The target is a DUF433 domain-containing protein from the Patescibacteria group.

Target sequence: MKSNIVKDPDILEGTPVVLGTRIPVSRILFLFKQGYTIDEISLEYPQLSEKIVASVLEEIAENYGSKTA

Starting antibody Fv, its heavy (H:) and light (L:) chains each numbered sequentially: VH: QITLKESGPTLVKPTQTLTLTCSFSGFSLSTPGVEVGWIRQPPGKALEWLALISYQGHTLHTTSLKTRLTISKDTSKNQVVLTMTNMDPVDTATYYCARHTMLGDSVDYVFDIWGQGTTVTVSS VL: ELVLTQPPSVSAAPGQKVTISCSGSSSNSGIWEVSWYQQLPGTAPKLLIYDNSKRPSGIPDRFSGSKSGTSATLGITGLQTGDEADYYCGTQDSGSFNTVFGGGTELTVL

Computed backbone of the complex, before any changes:
Amino acid sequence: MKSNIVKDPDILEGTPVVLGTRIPVSRILFLFKQGYTIDEISLEYPQLSEKIVASVLEEIAENYGSKTA
Amino acid sequence: QITLKESGPTLVKPTQTLTLTCSFSGFSLSTPGVEVGWIRQPPGKALEWLALISYQGHTLHTTSLKTRLTISKDTSKNQVVLTMTNMDPVDTATYYCARHTMLGDSVDYVFDIWGQGTTVTVSS
Amino acid sequence: ELVLTQPPSVSAAPGQKVTISCSGSSSNSGIWEVSWYQQLPGTAPKLLIYDNSKRPSGIPDRFSGSKSGTSATLGITGLQTGDEADYYCGTQDSGSFNTVFGGGTELTVL
Repeated sequence: MKSNIVKDPDILEGTPVVLGTRIPVSRILFLFKQGYTIDEISLEYPQLSEKIVASVLEEIAENYGSKTA
Repeated sequence: QITLKESGPTLVKPTQTLTLTCSFSGFSLSTPGVEVGWIRQPPGKALEWLALISYQGHTLHTTSLKTRLTISKDTSKNQVVLTMTNMDPVDTATYYCARHTMLGDSVDYVFDIWGQGTTVTVSS
Repeated sequence: ELVLTQPPSVSAAPGQKVTISCSGSSSNSGIWEVSWYQQLPGTAPKLLIYDNSKRPSGIPDRFSGSKSGTSATLGITGLQTGDEADYYCGTQDSGSFNTVFGGGTELTVL
């Protein structure tokens, strides 16, 4: 299973972003914590499908939990 | 084409509650990724961001004033309302509302269109 | 808490070039996409630069922006007396996504 989260020093100084984008994972987490649903996040970032948003949140919950948020 | 205009009292007394209305046209706060924020500027001083409200109704407030600020919207009227309690002479400033959005392929929000501002004086 | 530091004032002659710096505190990393705002005397701010270096429609190319690490720079070439204004940098804090503005820089065209 491929990760949809990447760190690249040339993208936002190595901030974790969604693969193929400059969208910070921390922004997705922030919106989710504010009560945005997966479909609302996808509406704000049209380059992110609901499936990709769900995958990113699931990956955070499995590997990055509260200690990375 | 896109305009925002602030309205409300120009003079309030200390301890009173300030209510400002931002009326806008040329865009809708029902559009995904669109937000409206408030910024103030005391005379001769720097800009200070106060609050914003998203198209979904989610809000942010500057930390130092969070307990004094409330922001709400009426999407059907194209209005955003800022309420600030317990006004003090140091809150004398010009208050701006502005559209907050992502431009082009940007992932960050900026204040791209501003109202003209309304000057509020807090004095006995 | 993120702080953006700008020089209080800069000056240059008509036709010359000026730069305005914006330095972020080292305690706040992450999203450092910088915007710049021009405030002509007695008017509301106007967006000049977003995403460090991009110009909205209608902003002439003599206004430029760049960023390196925690420092951003606004450049203005071919200075005109109409460029006399206060200039503010802005960004979103990476943790809270609150907006932070710099203290502003007063440009005088001598």

All structures and binding outcomes here are computer predictions, not measurements.

The first mutant, H:Q56K, changes a CDR-H2 glutamine that rests against target Y36 and E40. It comes out level in the prediction with the starting design, which remains the template, the best design so far. The lysine keeps both contacts and forms a salt bridge with E40, while H:H58 loses touch with target G35. The charge pair may only just repay the cost of shedding water.

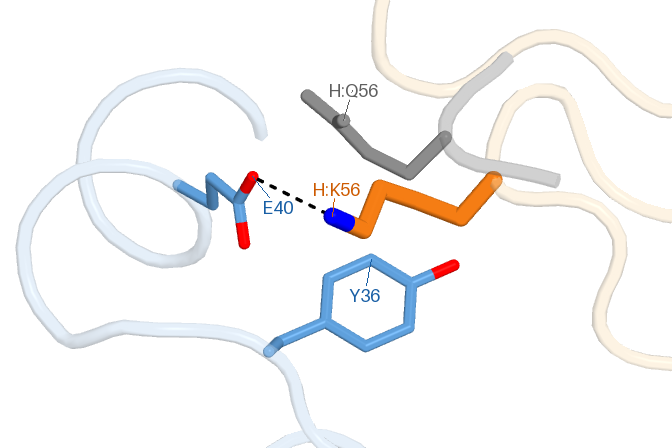
H:Q56K with target Y36 and E40, showing the old side chain in gray, the new one in orange and target residues in blue. Dashes in these pictures mark polar contacts in a single prediction; a bond that most other predictions lack is treated as absent in the text.

H:P32F/H:Q56Y puts aromatic rings at that same glutamine and at a CDR-H1 proline lying against target L43. This mutant comes out behind. The model cannot place it reliably, so there are no new contacts to interpret. Added bulk is a possible cause, but neither replacement can be singled out.

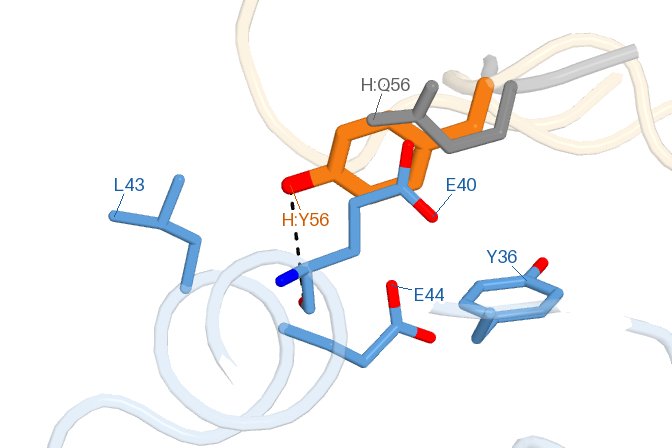
H:Q56Y beside target Y36, E40, L43 and E44.

The next mutant is H:H58S/H:M102F. The CDR-H2 histidine touches target G35 and Y36 and hydrogen-bonds to the backbone of Q34, while the CDR-H3 methionine lies against target E44 and Y45. The prediction puts the pair behind the template, with no dependable bound structure. Serine may be too short, or phenylalanine too rigid, to do the old residue's job.

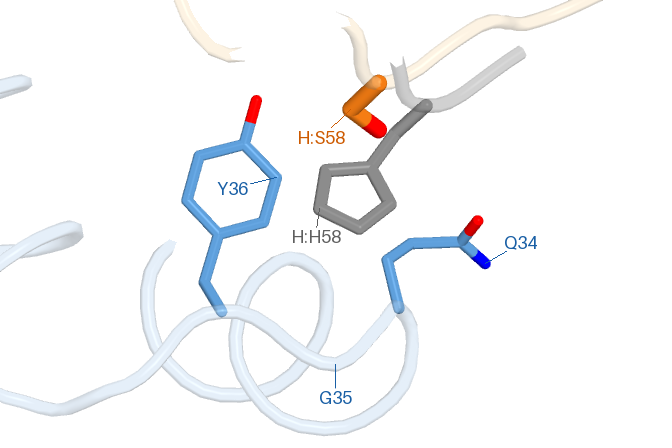
H:H58S near target Q34, G35 and Y36.

H:V107Y replaces a CDR-H3 valine nestled against target R22 and I23. It falls behind, and its placement on the target is uncertain. A large ring plausibly does not fit where the compact valine sits.

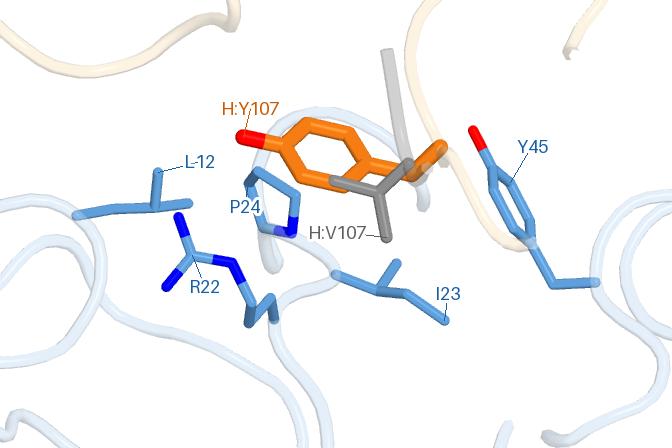
H:V107Y among target L12, R22, I23, P24 and Y45.

In CDR-H2, H:L60I exchanges the leucine that contacts target F30 for its isomer. The template stays ahead, and the model settles on no clear arrangement for the mutant. Both side chains are hydrophobic and equal in size, which suggests that shape matters: isoleucine branches closer to the backbone.

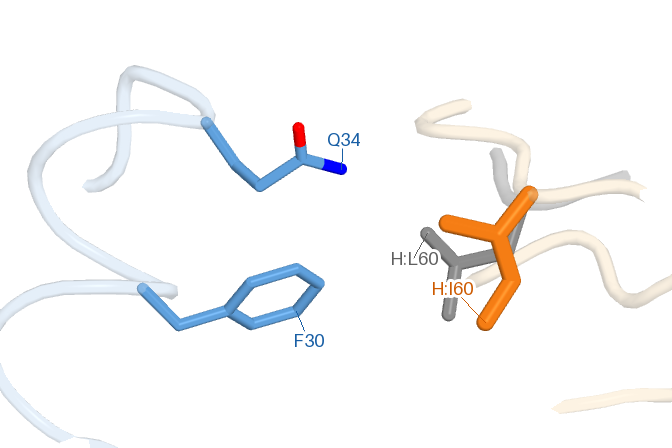
H:L60I with target F30 and Q34.

L:F97N alters the CDR-L3 phenylalanine that covers target S26, R27 and F30. This mutant comes out behind in the prediction and yields no trustworthy complex. A small polar amide probably cannot stand in for a broad ring against the target's phenylalanine and arginine.

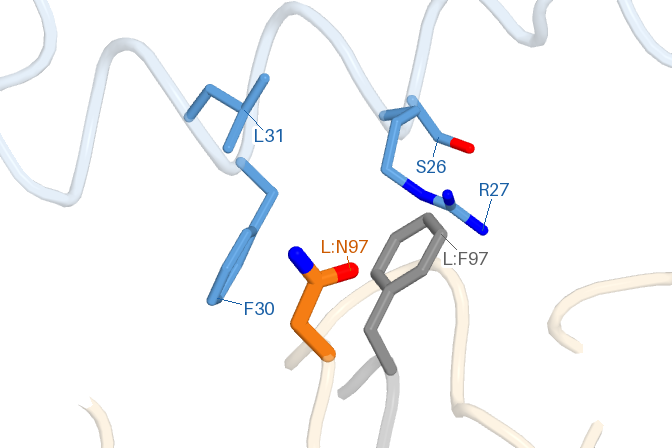
L:F97N facing target S26, R27, F30 and L31.

One position earlier, L:S96Q lengthens a serine that only grazes target F30. The result is about even, and the template is kept. Glutamine makes similarly marginal contact, so its extra reach appears to find nothing useful.

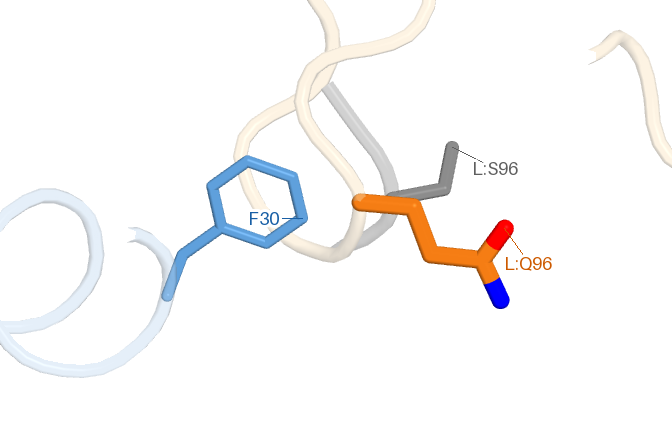
L:S96Q next to target F30.

L:Q92R places a positive charge on a CDR-L3 position that has no consistent contact with the target. It comes out ahead and becomes the template. The arginine sits near target R27, a like charge, so its own contact does not explain the gain. Changes in the heavy chain suggest an indirect effect: H:Y55 meets target L43, H:H58 trades its hydrogen bond to the target Q34 backbone for one to E40, and the H:V107 backbone bonds to target Y45. Meanwhile, target Y36 loses its hydrogen bond with H:S54 and its contact with H:Q56.

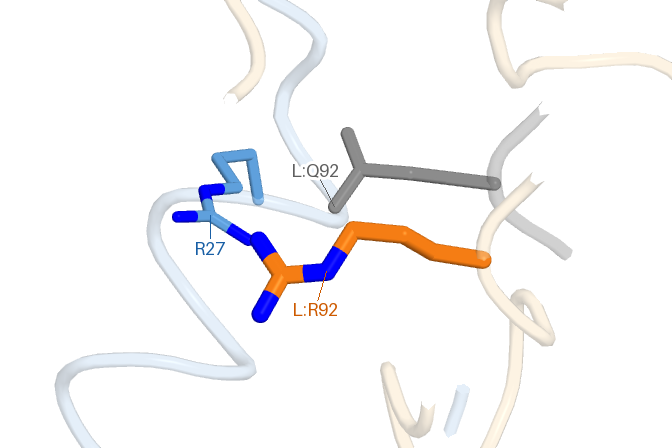
L:Q92R alongside target R27.

L:I31N/L:F97E changes a CDR-L1 isoleucine, now against target T15, together with the phenylalanine on target R27 and F30. The mutant lands behind the new template. The asparagine only brushes target L12 and T15, while the glutamate keeps contact with F30 and forms a salt bridge with R27. Lost hydrophobic surface at either position may outweigh that charge pairing.

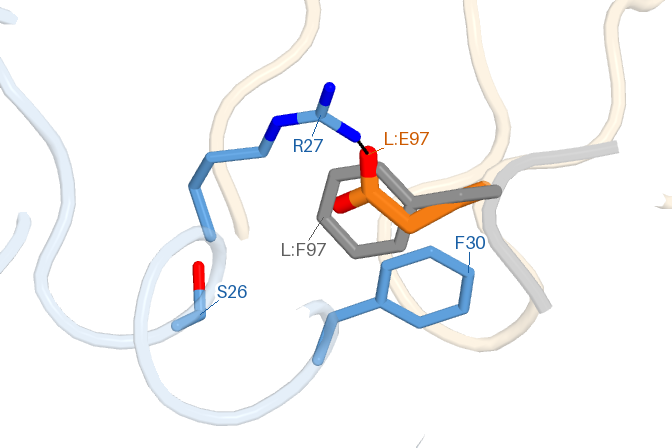
L:F97E with target S26, R27 and F30.

L:F97W gives the same position, still resting on target R27 and F30, a larger ring system. The prediction puts it ahead, and it is carried forward. Tryptophan keeps both partners and probably offers them a broader face for aromatic and cation–π interactions. Elsewhere, H:Y55 gains a hydrogen bond to the backbone of target E44, while the H:V107 bond to target Y45 and a salt bridge from H:D108 to target R27 disappear.

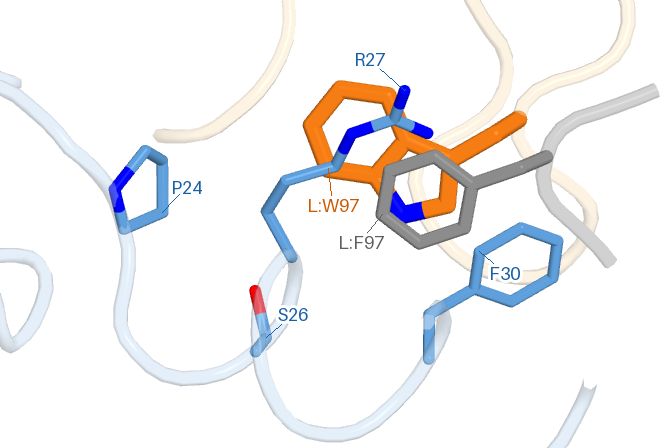
L:F97W beside target P24, S26, R27 and F30.

H:V107M swaps the valine on target R22 and I23 for a longer, flexible side chain. It comes out behind. Methionine holds on to I23 and reaches target Y45 and Q47, but gives up R22. Taken with the tyrosine result, this suggests that the site prefers a compact residue.

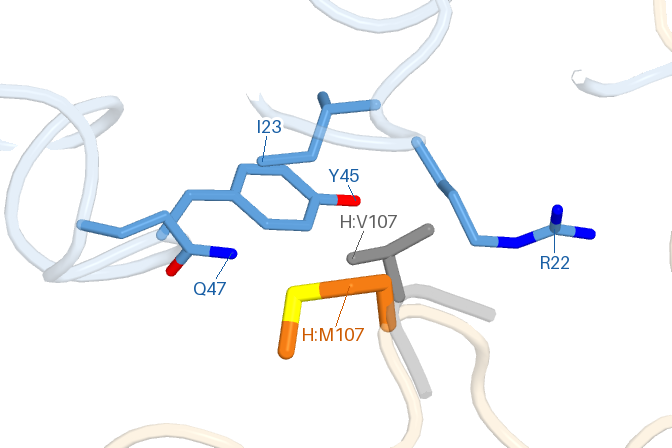
H:V107M among target R22, I23, Y45 and Q47.

H:S54N replaces a CDR-H2 serine that by now scarcely reaches target Y36. This mutant moves ahead and takes over as the template. Asparagine hydrogen-bonds to Y36, its extra length apparently restoring a link that serine lost when L:Q92R came in.

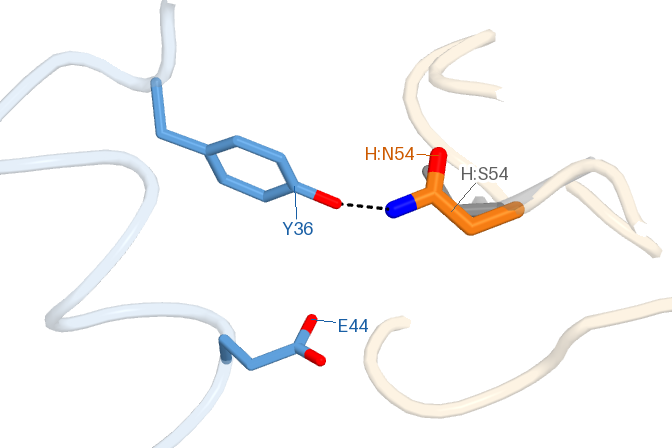
H:S54N near target Y36 and E44.

H:Q56K returns, this time in a template where the glutamine contacts only target E40. It finishes behind in the prediction. Lysine again touches target Y36 and pairs with E40, but H:H58 shifts from E40 to target Q34, and H:Y55 loses target L43 and the E44 backbone. These losses seem to outweigh both the salt bridge and a new contact between L:W32 and target L12. A replacement that is neutral in one background can be costly in another.

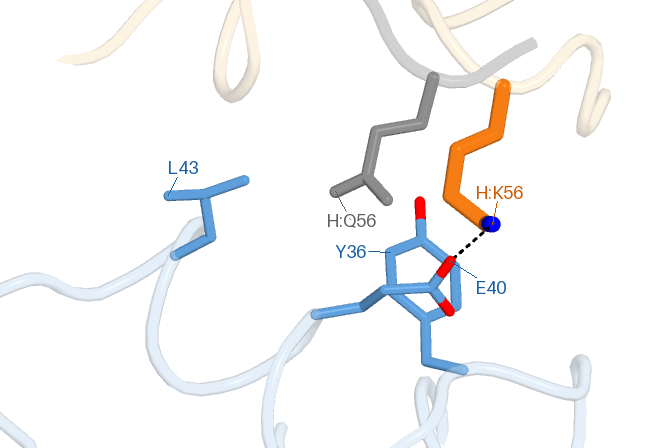
H:Q56K with target Y36, E40 and L43.

L:G30H adds a side chain to a CDR-L1 glycine at the fringe of target E13 and T15. The mutant comes out ahead, and the replacement is retained. Histidine makes no lasting contact itself, but nearby L:W32 now lies against target L12. The benefit may come through the loop's shape, since replacing glycine restricts the backbone.

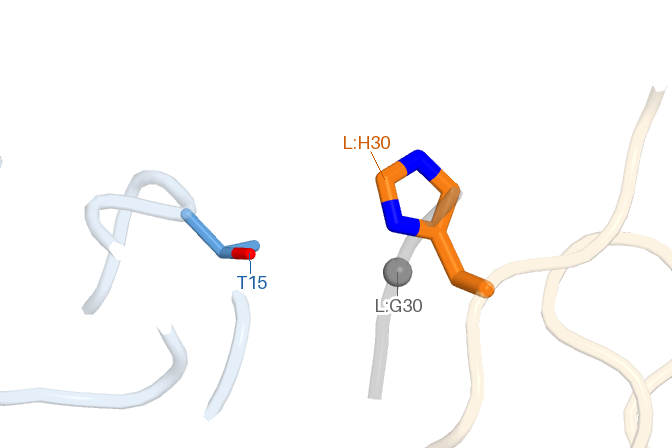
L:G30H in the vicinity of target T15.

H:Y109H/L:E33Y involves both chains. The CDR-H3 tyrosine leans on target E44 and hydrogen-bonds to it, and the CDR-L1 glutamate forms a salt bridge with target R22. Together the replacements come out ahead, and both enter the template. H:H109 hardly meets E44, whereas L:Y33 contacts target L12 and bonds to the R22 backbone. Around them, H:M102 settles against E44, L:W32 hydrogen-bonds to target T15, and L:D51 takes over the salt bridge with R22. Neighbors thus appear to make up for the surrendered contacts, though the credit cannot be divided between the replacements.

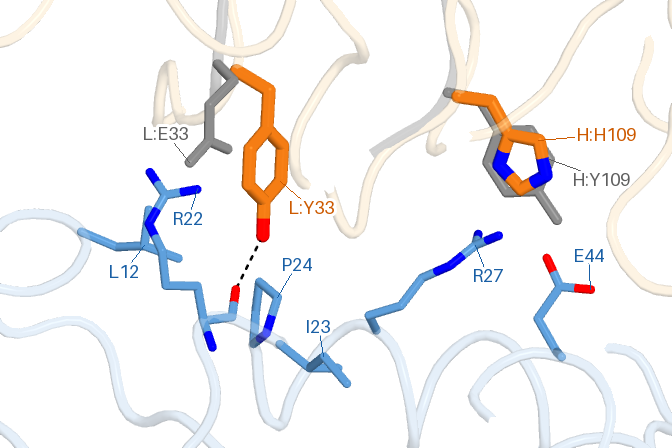
H:Y109H/L:E33Y with target residues including L12, R22 and E44.

H:P32A replaces the proline on target L43 with a smaller residue. The prediction is essentially unchanged, so the template keeps proline. Alanine also reaches L43, suggesting that this contact does not need the proline ring.

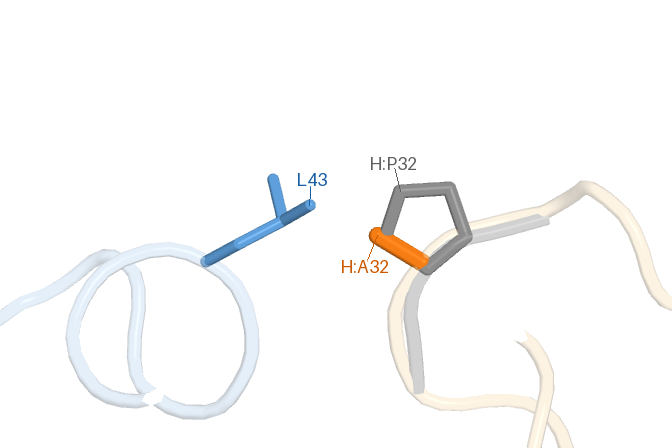
H:P32A next to target L43.

H:G33D introduces an acid at a CDR-H1 glycine that just skims target E44. The mutant drops behind. Aspartate finds no stable partner, and although H:Q56 gains a hydrogen bond to target E40, H:Y55 loses its contact with target L43 and its bonds to E44. Repulsion from E44 or distortion of the loop could be responsible.

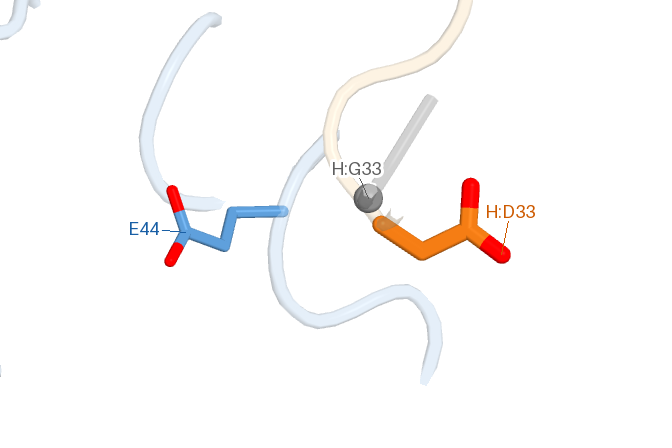
H:G33D near target E44.

L:W97K puts lysine in place of the tryptophan lying across target R27 and F30. It comes out far behind in the prediction, with no reliable bound arrangement. The likely reason is that it removes the aromatic surface while bringing another positive charge toward R27.

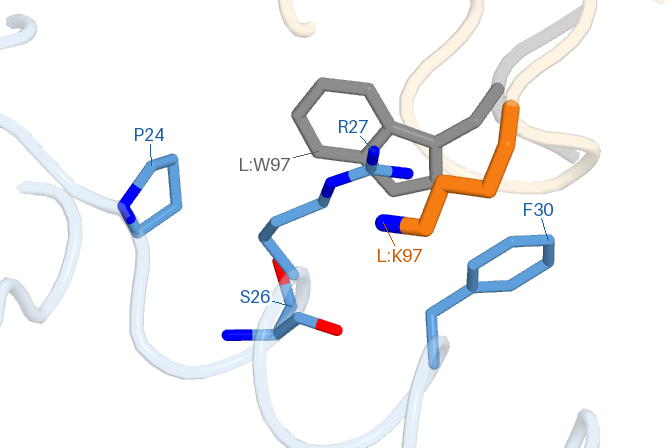
L:W97K laid onto the template's pose, with target P24, S26, R27 and F30.

The best design overall is H:S54N/H:Y109H/L:G30H/L:E33Y/L:Q92R/L:F97W, which comes out far ahead of the start in predicted binding and has a confidently modelled interface.

Its sequence: VH: QITLKESGPTLVKPTQTLTLTCSFSGFSLSTPGVEVGWIRQPPGKALEWLALINYQGHTLHTTSLKTRLTISKDTSKNQVVLTMTNMDPVDTATYYCARHTMLGDSVDHVFDIWGQGTTVTVSS VL: ELVLTQPPSVSAAPGQKVTISCSGSSSNSHIWYVSWYQQLPGTAPKLLIYDNSKRPSGIPDRFSGSKSGTSATLGITGLQTGDEADYYCGTRDSGSWNTVFGGGTELTVL

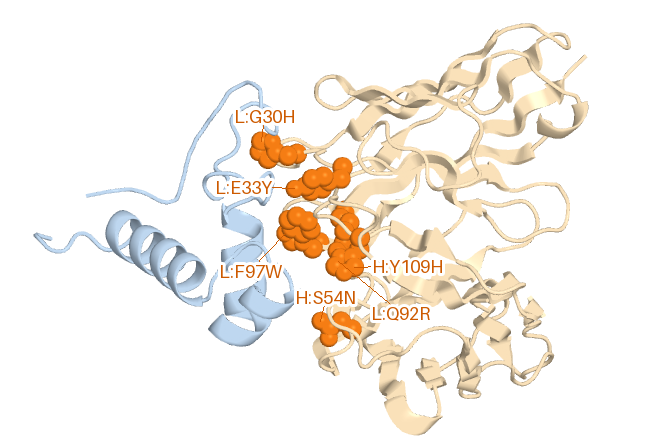
The whole final complex, with the target in pale blue, the binder in pale orange and side chains that differ from the start as orange spheres.

Against this target, the predictions favor a large aromatic residue at L:97, with tryptophan the best tried, covering R27 and F30 on a target helix. They also favor leucine at H:60 beside F30 and a compact valine at H:107 against target R22 and I23. The target's Y36, E40 and E44 are served by hydrogen bonds from H:N54, H:H58 and H:Y55 respectively, while proline or alanine at H:32 suffices for target L43. On the target's loops, the aromatic L:W32 and L:Y33 engage L12, T15 and R22, flanked by salt bridges from L:D51 to R22 and from L:K67 to target E13. L:Y33 is supported only in combination with H:H109, and L:R92 and L:H30 seem to help indirectly.

The predictions disfavor small polar or charged residues at L:97, larger ones at H:107, isoleucine at H:60 and aspartate at H:33. They also give no reward for a new salt bridge that comes at the expense of existing packing and hydrogen bonds, as with lysine at H:56.